A tyrosine on a helix, with an arginine next in sequence, marks this site on a nucleotidyltransferase domain-containing protein from Paenibacillus. The binder is a nanobody (VHH) of 116 residues. All structures and outcomes here are computed predictions, and none is measured at the bench.

Target sequence: MQNIFEVAHTLVNHVRANFPEDIALIAYYGSYAQGTAAKRSDLDFFFIPATSDGYRASLQFVLEDISFDFWPISWERAERMAAFEEPQTTIIANCEILYVRSDEDCARFLKLRETTLQMSR

Starting binder: EVKLVESGGGLVQPGGSLRLSCAASGSLSSLIIVGWYRQTPGKQRDLVADIVDDSTPKYGDSVKGRFTISRDNTKNTVYLQMNSLKPEDTAVYYCYGLSDDGKRYWGQGTQVTVSS

Numbering is sequential along each chain and follows no antibody scheme. In the starting model, binder I32, I33 and L98 gather around that tyrosine, target Y55. The neighbouring target R56 forms a salt bridge with binder D50 and lies against binder I33, V52 and K58. In CDR3, binder D101 meets target R77, while binder R104 reaches target S58, Q60, D69 and F70. Each mutant is built on and compared with the baseline, the best design so far.

Tagged S55V/R104V; the binder is now predicted to bind the target far less readily. In the baseline, binder R104 hydrogen-bonds to target S58 and the backbone of F70, rests on Q60 and pairs with the charge of D69. Binder S55, in CDR2, only grazes target D53 and R56. The mutant cannot be placed reliably. Valine has no polar group to replace the arginine's, so R104V is the likelier cause, though the edits are not separated.

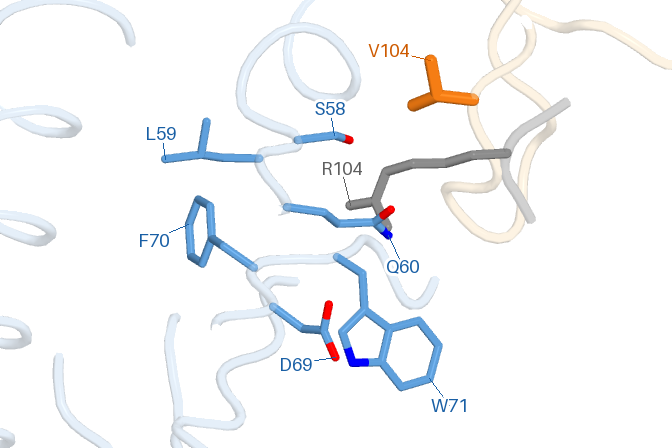
R104V beside target S58, Q60, D69 and F70, with the old side chain gray, the new one orange and target residues blue. Throughout, dashed lines are the polar contacts of just the one model drawn; the description keeps to bonds found in a majority of the models.

D100G/R104Y — predicted call: worse. Binder Y104 only brushes target S58, L59 and Q60, and the arginine's hydrogen bonds and salt bridge are gone. Binder position 100, also in CDR3, has faint contact with target Y55 before and after. This suggests that bulk and a hydroxyl are a poor substitute for a positive charge facing target D69. The baseline stays.

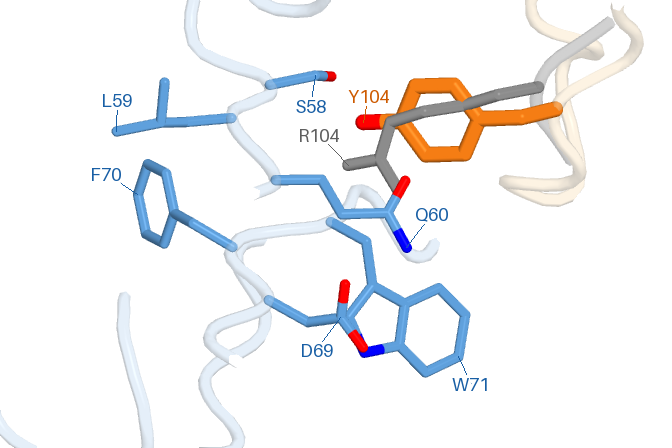
R104Y with target S58, L59, Q60 and D69.

With D50Q/D101Y, the modelled association with the target seems to deteriorate sharply. Binder D50 in CDR2 gives up the charge that pairs with target R56. Binder D101, which leans on target R77 and bonds to it through its backbone, becomes a bulky aromatic. Removing two acids that face arginines is a plausible cause, but there is no trustworthy pose in which to check it.

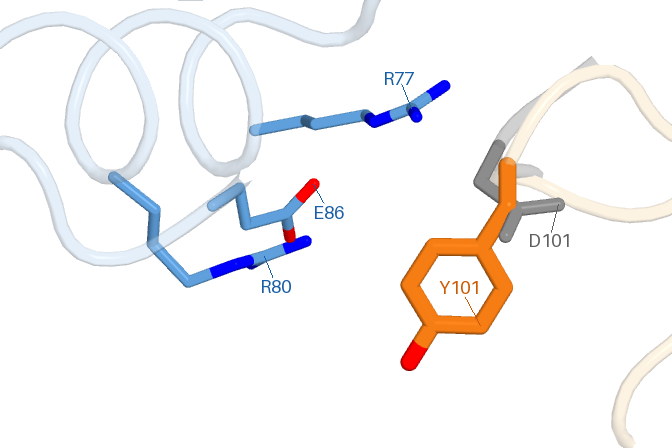
D101Y, laid onto the baseline pose, near target R77, R80 and E86.

Predicted affinity for the target after I51V/S55G: about unchanged. Both binder positions lie in CDR2, at the margin of the interface. V51 skims target R56 as the isoleucine does, and G55 drops the serine's faint contacts with target D53 and R56. Neither original side chain appears to contribute much directly, and the edits are not kept.

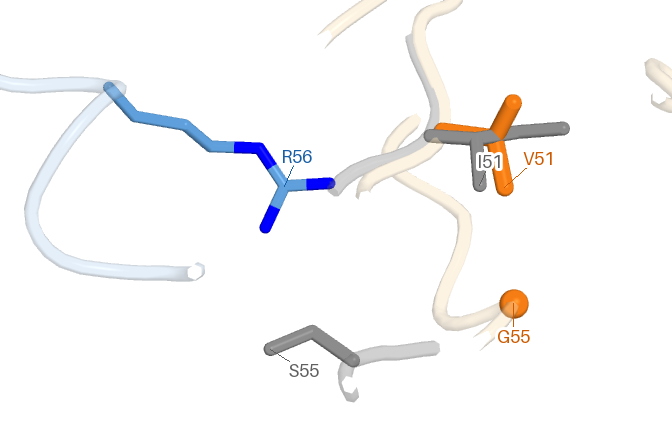
S55G and I51V near target R56, with the baseline laid onto the mutant's pose.

Evaluated I32F/D50W/K58W. This binder is predicted to bind far more weakly than the baseline. Before the edits, binder I32 in CDR1 sits against target Y55, while binder D50 and K58 in CDR2 meet target R56. Afterwards no credible arrangement emerges. Three large rings may crowd the helix, and W50 cannot form the salt bridge, but the share of each edit is unknown.

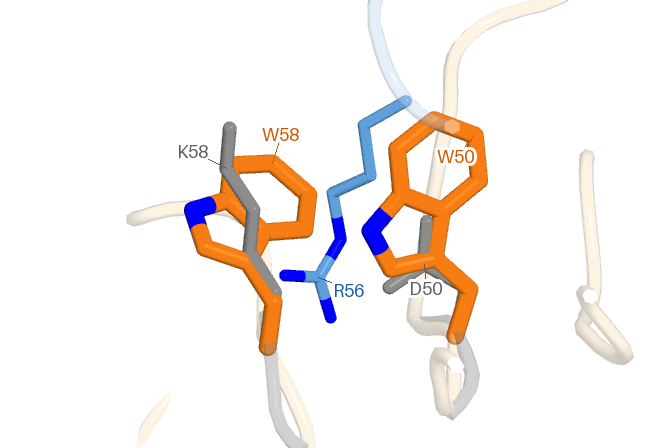
D50W and K58W, laid onto the baseline pose, around target R56.

Were the binder to take on L98V, the expected result would be a loss of binding. Binder L98 in CDR3 lies against target Y55, and the valine makes no lasting contact. The effect spreads along the loop: binder D101 lets go of target R77, and binder R104 loses its salt bridge with target D69, though it gains a hydrogen bond to the backbone of target S58. The larger hydrophobic side chain probably helps seat the whole of CDR3, so leucine stays.

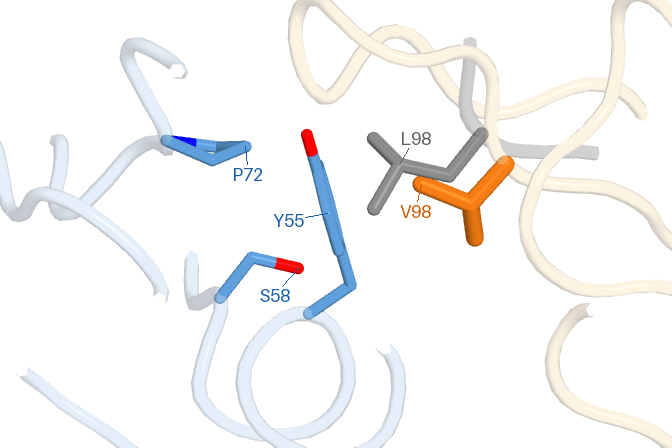
L98V beside target Y55, S58 and P72.

Tagged D100E/R104H; the modelled binder now binds the target less readily. Binder H104 rests against target S58 and Q60 but makes none of the arginine's polar bonds. Histidine is shorter and mostly neutral, which would explain the missing salt bridge with target D69. Binder E100 only skims target Y55 and P72, and binder K58 now sits near the like charge of target R56. The starting design remains the baseline.

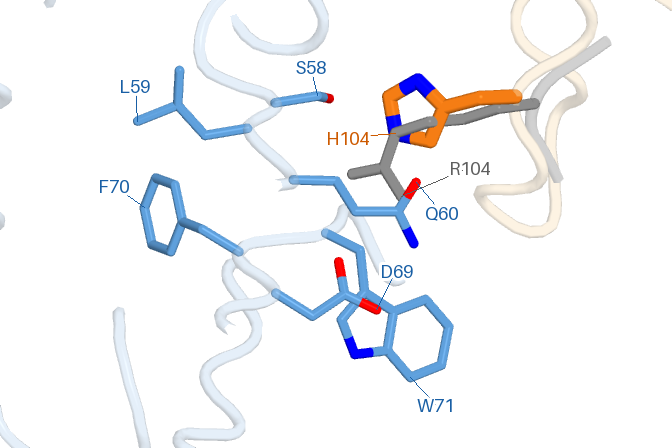
R104H among target S58, Q60, D69 and F70.

I33L/T56N — computed call: better. In CDR2, binder T56 hardly reaches target R56, whereas N56 hydrogen-bonds to target D53 and uses its backbone to bond to target R56. In CDR1, binder L33 keeps contact with target R56 but leaves Y55. The new hydrogen bonds to the helix are the likelier source of the gain, although neither edit is tested alone. Both enter the baseline.

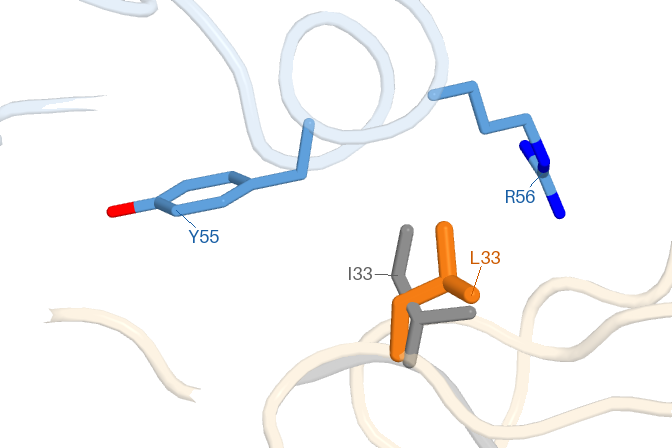
I33L next to target Y55 and R56.

With D100K, the predicted association seems to improve. Binder D100 makes only glancing contact with target Y55, P72 and S74. K100 lies against Y55 and hydrogen-bonds to it through the binder backbone, and neighbouring binder D101 gains a salt bridge with target R80. The gain belongs to this one edit, perhaps because lysine's long aliphatic stem suits the ring and lets the loop settle closer. It is carried forward.

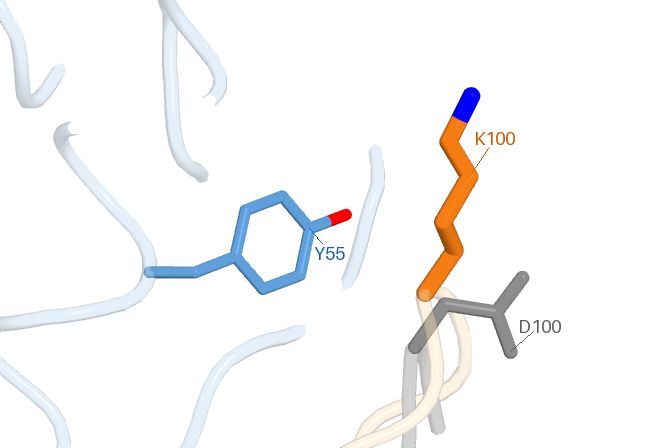
D100K beside target Y55.

Computed affinity after D53T/L98W/R104T: greatly reduced. In the baseline, binder D53 in CDR2 hydrogen-bonds to target S52, and binder L98 touches target Y55 and P72. Binder R104 holds its polar network, which now includes the backbone of target L59. The mutant finds no dependable pose. Threonine cannot reproduce that network and tryptophan may be too large at 98, but the causes cannot be separated.

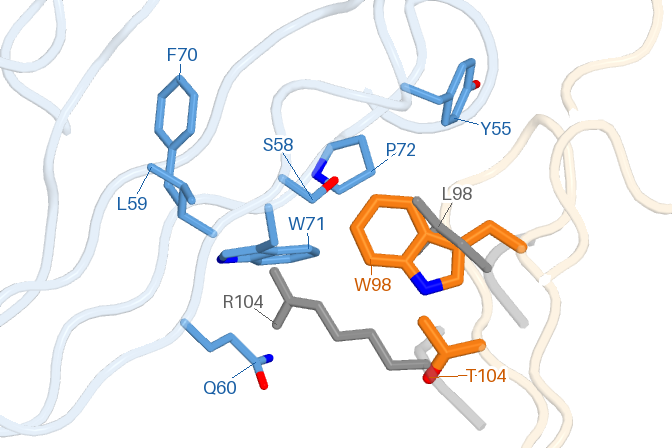
L98W and R104T with target Y55, S58, Q60, F70 and P72.

Evaluated L98I/S99R/K103N. This binder is predicted to bind more strongly than the baseline. Within CDR3, binder K103 has no stable partner, whereas N103 hydrogen-bonds to target R77; a neutral amide plausibly suits that arginine better than another positive charge. Binder I98 stays on target Y55, which R99, like the serine, only grazes.

Other contacts shift too. Binder L33 returns to target Y55, binder Y96 bonds to target S58, and binder D101 trades its bonds to target R77 and R80 for a backbone-to-backbone bond with target S74. Binder R104 releases the backbone of target L59. No single edit can be credited, and all three join the baseline.

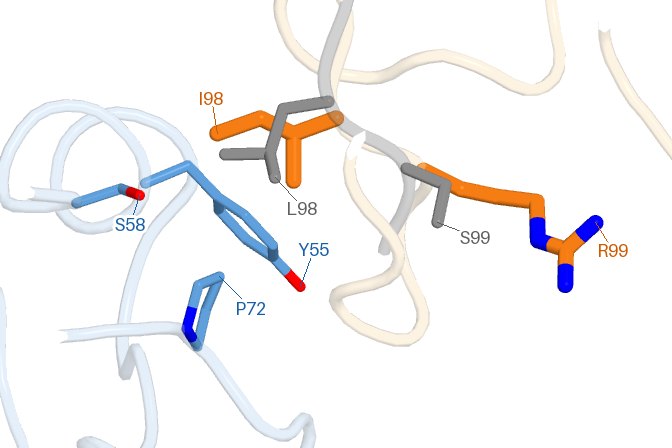
L98I and S99R near target Y55, S58 and P72.

Were the binder to take on L33Y/N56R, the predicted result would be essentially no change in binding. Binder Y33 covers target Y55 and R56 as the leucine does, so there seems to be room for a ring. The new arginine at binder position 56 keeps the backbone bond to target R56 but loses the bond to target D53, and binder R104 loses its bond to target S58. The contacts do not explain why these losses cost so little. Neither edit is kept.

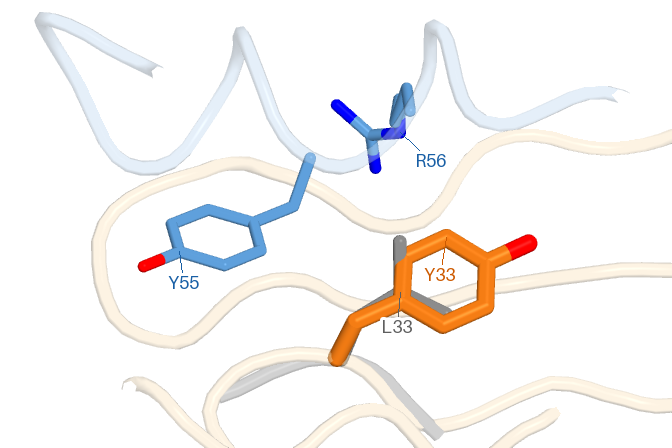
L33Y beside target Y55 and R56.

Tagged I32V/K100L/R104D; the binder is now expected to bind the target much less readily. Binder V32 still meets target S52 and Y55, and binder L100 rests on Y55 with its backbone bond intact. Binder D104, however, falls out of contact, plausibly being too short and repelled by target D69. Hydrogen bonds from binder Q44, Y96 and D101 to target V62, S58 and S74, respectively, also disappear. The pattern points to R104D without isolating it.

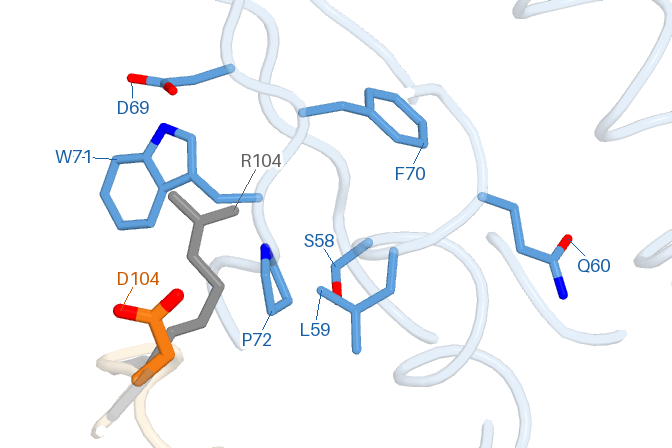
R104D with target S58, Q60, D69 and W71.

N56M/I98T — predicted call: worse. Binder M56 retains the backbone bond to target R56 but has no amide to offer target D53. Binder T98 still touches target Y55, with a smaller and more polar side chain. Because the earlier mutant carrying N56R loses the same bond to target D53 at little cost, reduced hydrophobic surface at 98 is the more likely reason. The baseline stays.

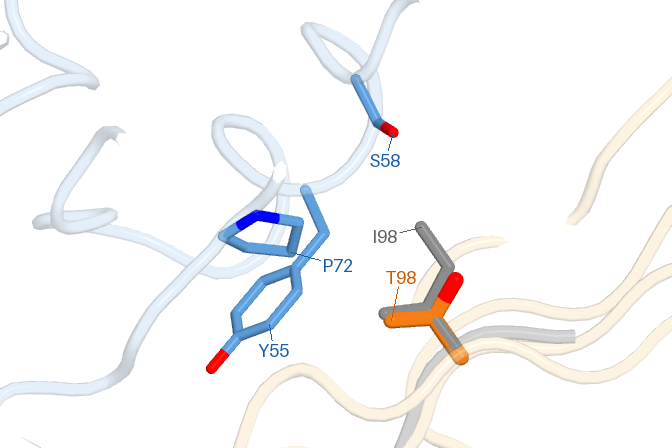
I98T beside target Y55, S58 and P72.

With D101N, the modelled association seems to hold. Binder N101 keeps both the backbone-to-backbone bond with target S74 and the contact with target R77. Asparagine has nearly the shape of aspartate without the charge, so in this baseline the charge appears dispensable, despite the target arginines nearby. D101 is retained.

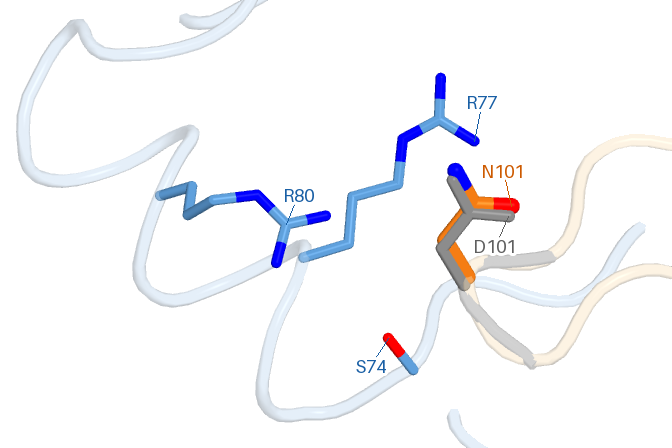
D101N with target S74, R77 and R80.

Expected affinity after I98F/K100F/D101K: much reduced. Baseline binder residues I98 and K100 both engage target Y55, and binder D101 sits against target S74 and R77. The mutant has no reliable placement, so its contacts are unknown. Two phenyl rings may overfill the space around Y55, and a lysine at 101 would bring positive charge toward target R77 and R80.

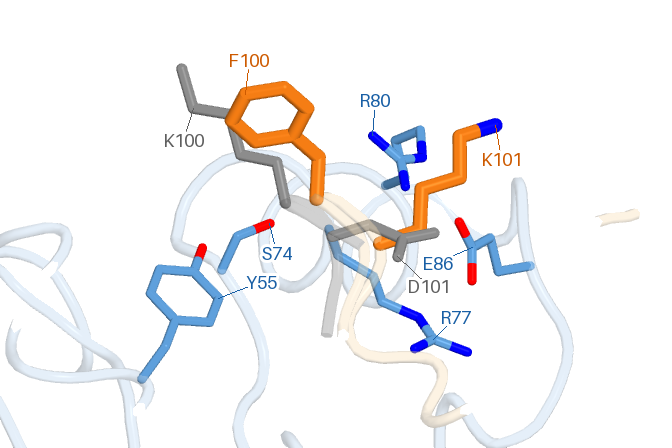
D101K and K100F, laid onto the baseline pose, near target Y55, S74, R77 and R80.

Evaluated D53H/R99F/G102V. This binder is computed to bind far more weakly than the baseline. Binder H53 loses the aspartate's hydrogen bond to target S52, and binder F99 loses a faint contact with target Y55. Binder G102 skims target W71, P72 and R77, whereas V102 skims only R77.

Binder K100 and D101 lose their backbone bonds to target Y55 and S74, and framework Q44 releases target V62. New contacts, from K100 to target E76 and from D101 to target S74 and R80, do not compensate. Replacing the glycine may reshape CDR3, though any of the three edits could contribute.

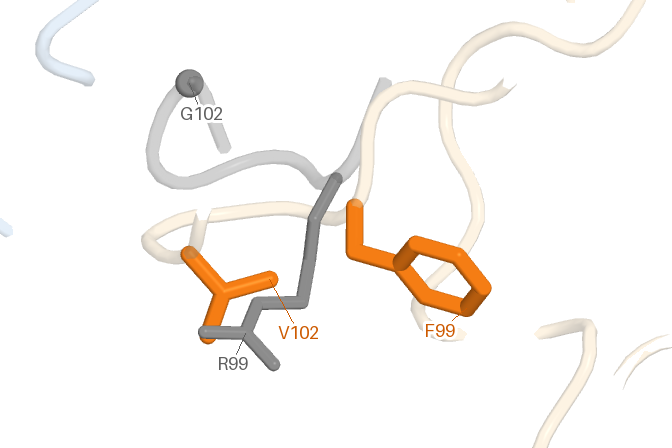
G102V and R99F, with the baseline laid onto the mutant's pose and no target residue near enough to draw.

Were the binder to take on G102M, the predicted result would be a large loss of binding. Binder M102 keeps only a light touch on target R77. Binder D101 loses its backbone bond with target S74 and its contact with R77, and binder N103 loses its bond to R77. A new salt bridge from D101 to target R80 does not make up for this. Glycine itself hardly touches the target, so its value probably lies in allowing a turn or close approach that a side chain prevents. G102 stays.

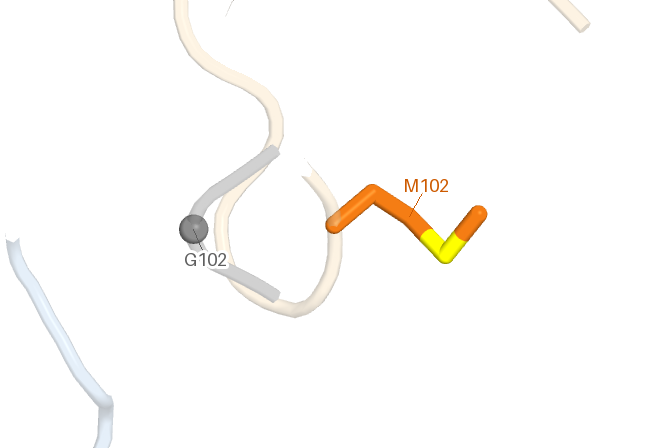
G102M, with the baseline laid onto the mutant's pose and no target residue within drawing range.

The best design overall carries I33L/T56N/L98I/S99R/D100K/K103N. It is predicted to bind far better than the starting binder, and its interface is modelled with confidence.

Final binder: EVKLVESGGGLVQPGGSLRLSCAASGSLSSLILVGWYRQTPGKQRDLVADIVDDSNPKYGDSVKGRFTISRDNTKNTVYLQMNSLKPEDTAVYYCYGIRKDGNRYWGQGTQVTVSS

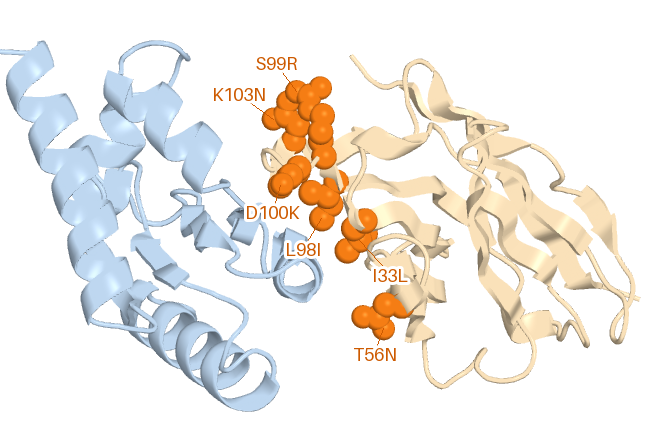
The whole final complex, with the target pale blue, the binder pale orange and side chains that differ from the start as orange spheres.

The predictions favor a binder that holds both the target helix and the nearby strands. Around target Y55 they favor medium-sized aliphatic side chains at binder positions 32, 33 and 98, with leucine or isoleucine at 98, and lysine over aspartate at 100. Target R56 is met by an acid at binder position 50, packing from L33 and V52, and the backbone of position 56. Short polar side chains add hydrogen bonds: binder D53 to target S52, binder N56 to target D53, and binder N103 to target R77.

On the strands, the predictions favor arginine at binder position 104, which has the length and charge to pair with target D69 while contacting S58, Q60 and W71. Every mutant that replaces it fares worse, though each carries other edits too. Binder Y96 and framework Q44 and W106 add hydrogen bonds to target S58, V62 and Q60, respectively. Glycine is favored at binder position 102, apparently for the shape of CDR3, while 101 accepts aspartate or asparagine.

The clearest things to avoid are shortening binder position 98 to valine and putting a bulky side chain at 102. Combined edits also argue against replacing binder R104 or D50, and against crowding several aromatic rings around target Y55 and R56. An extra salt bridge at the rim is not predicted to repay the loss of the CDR3 backbone bonds.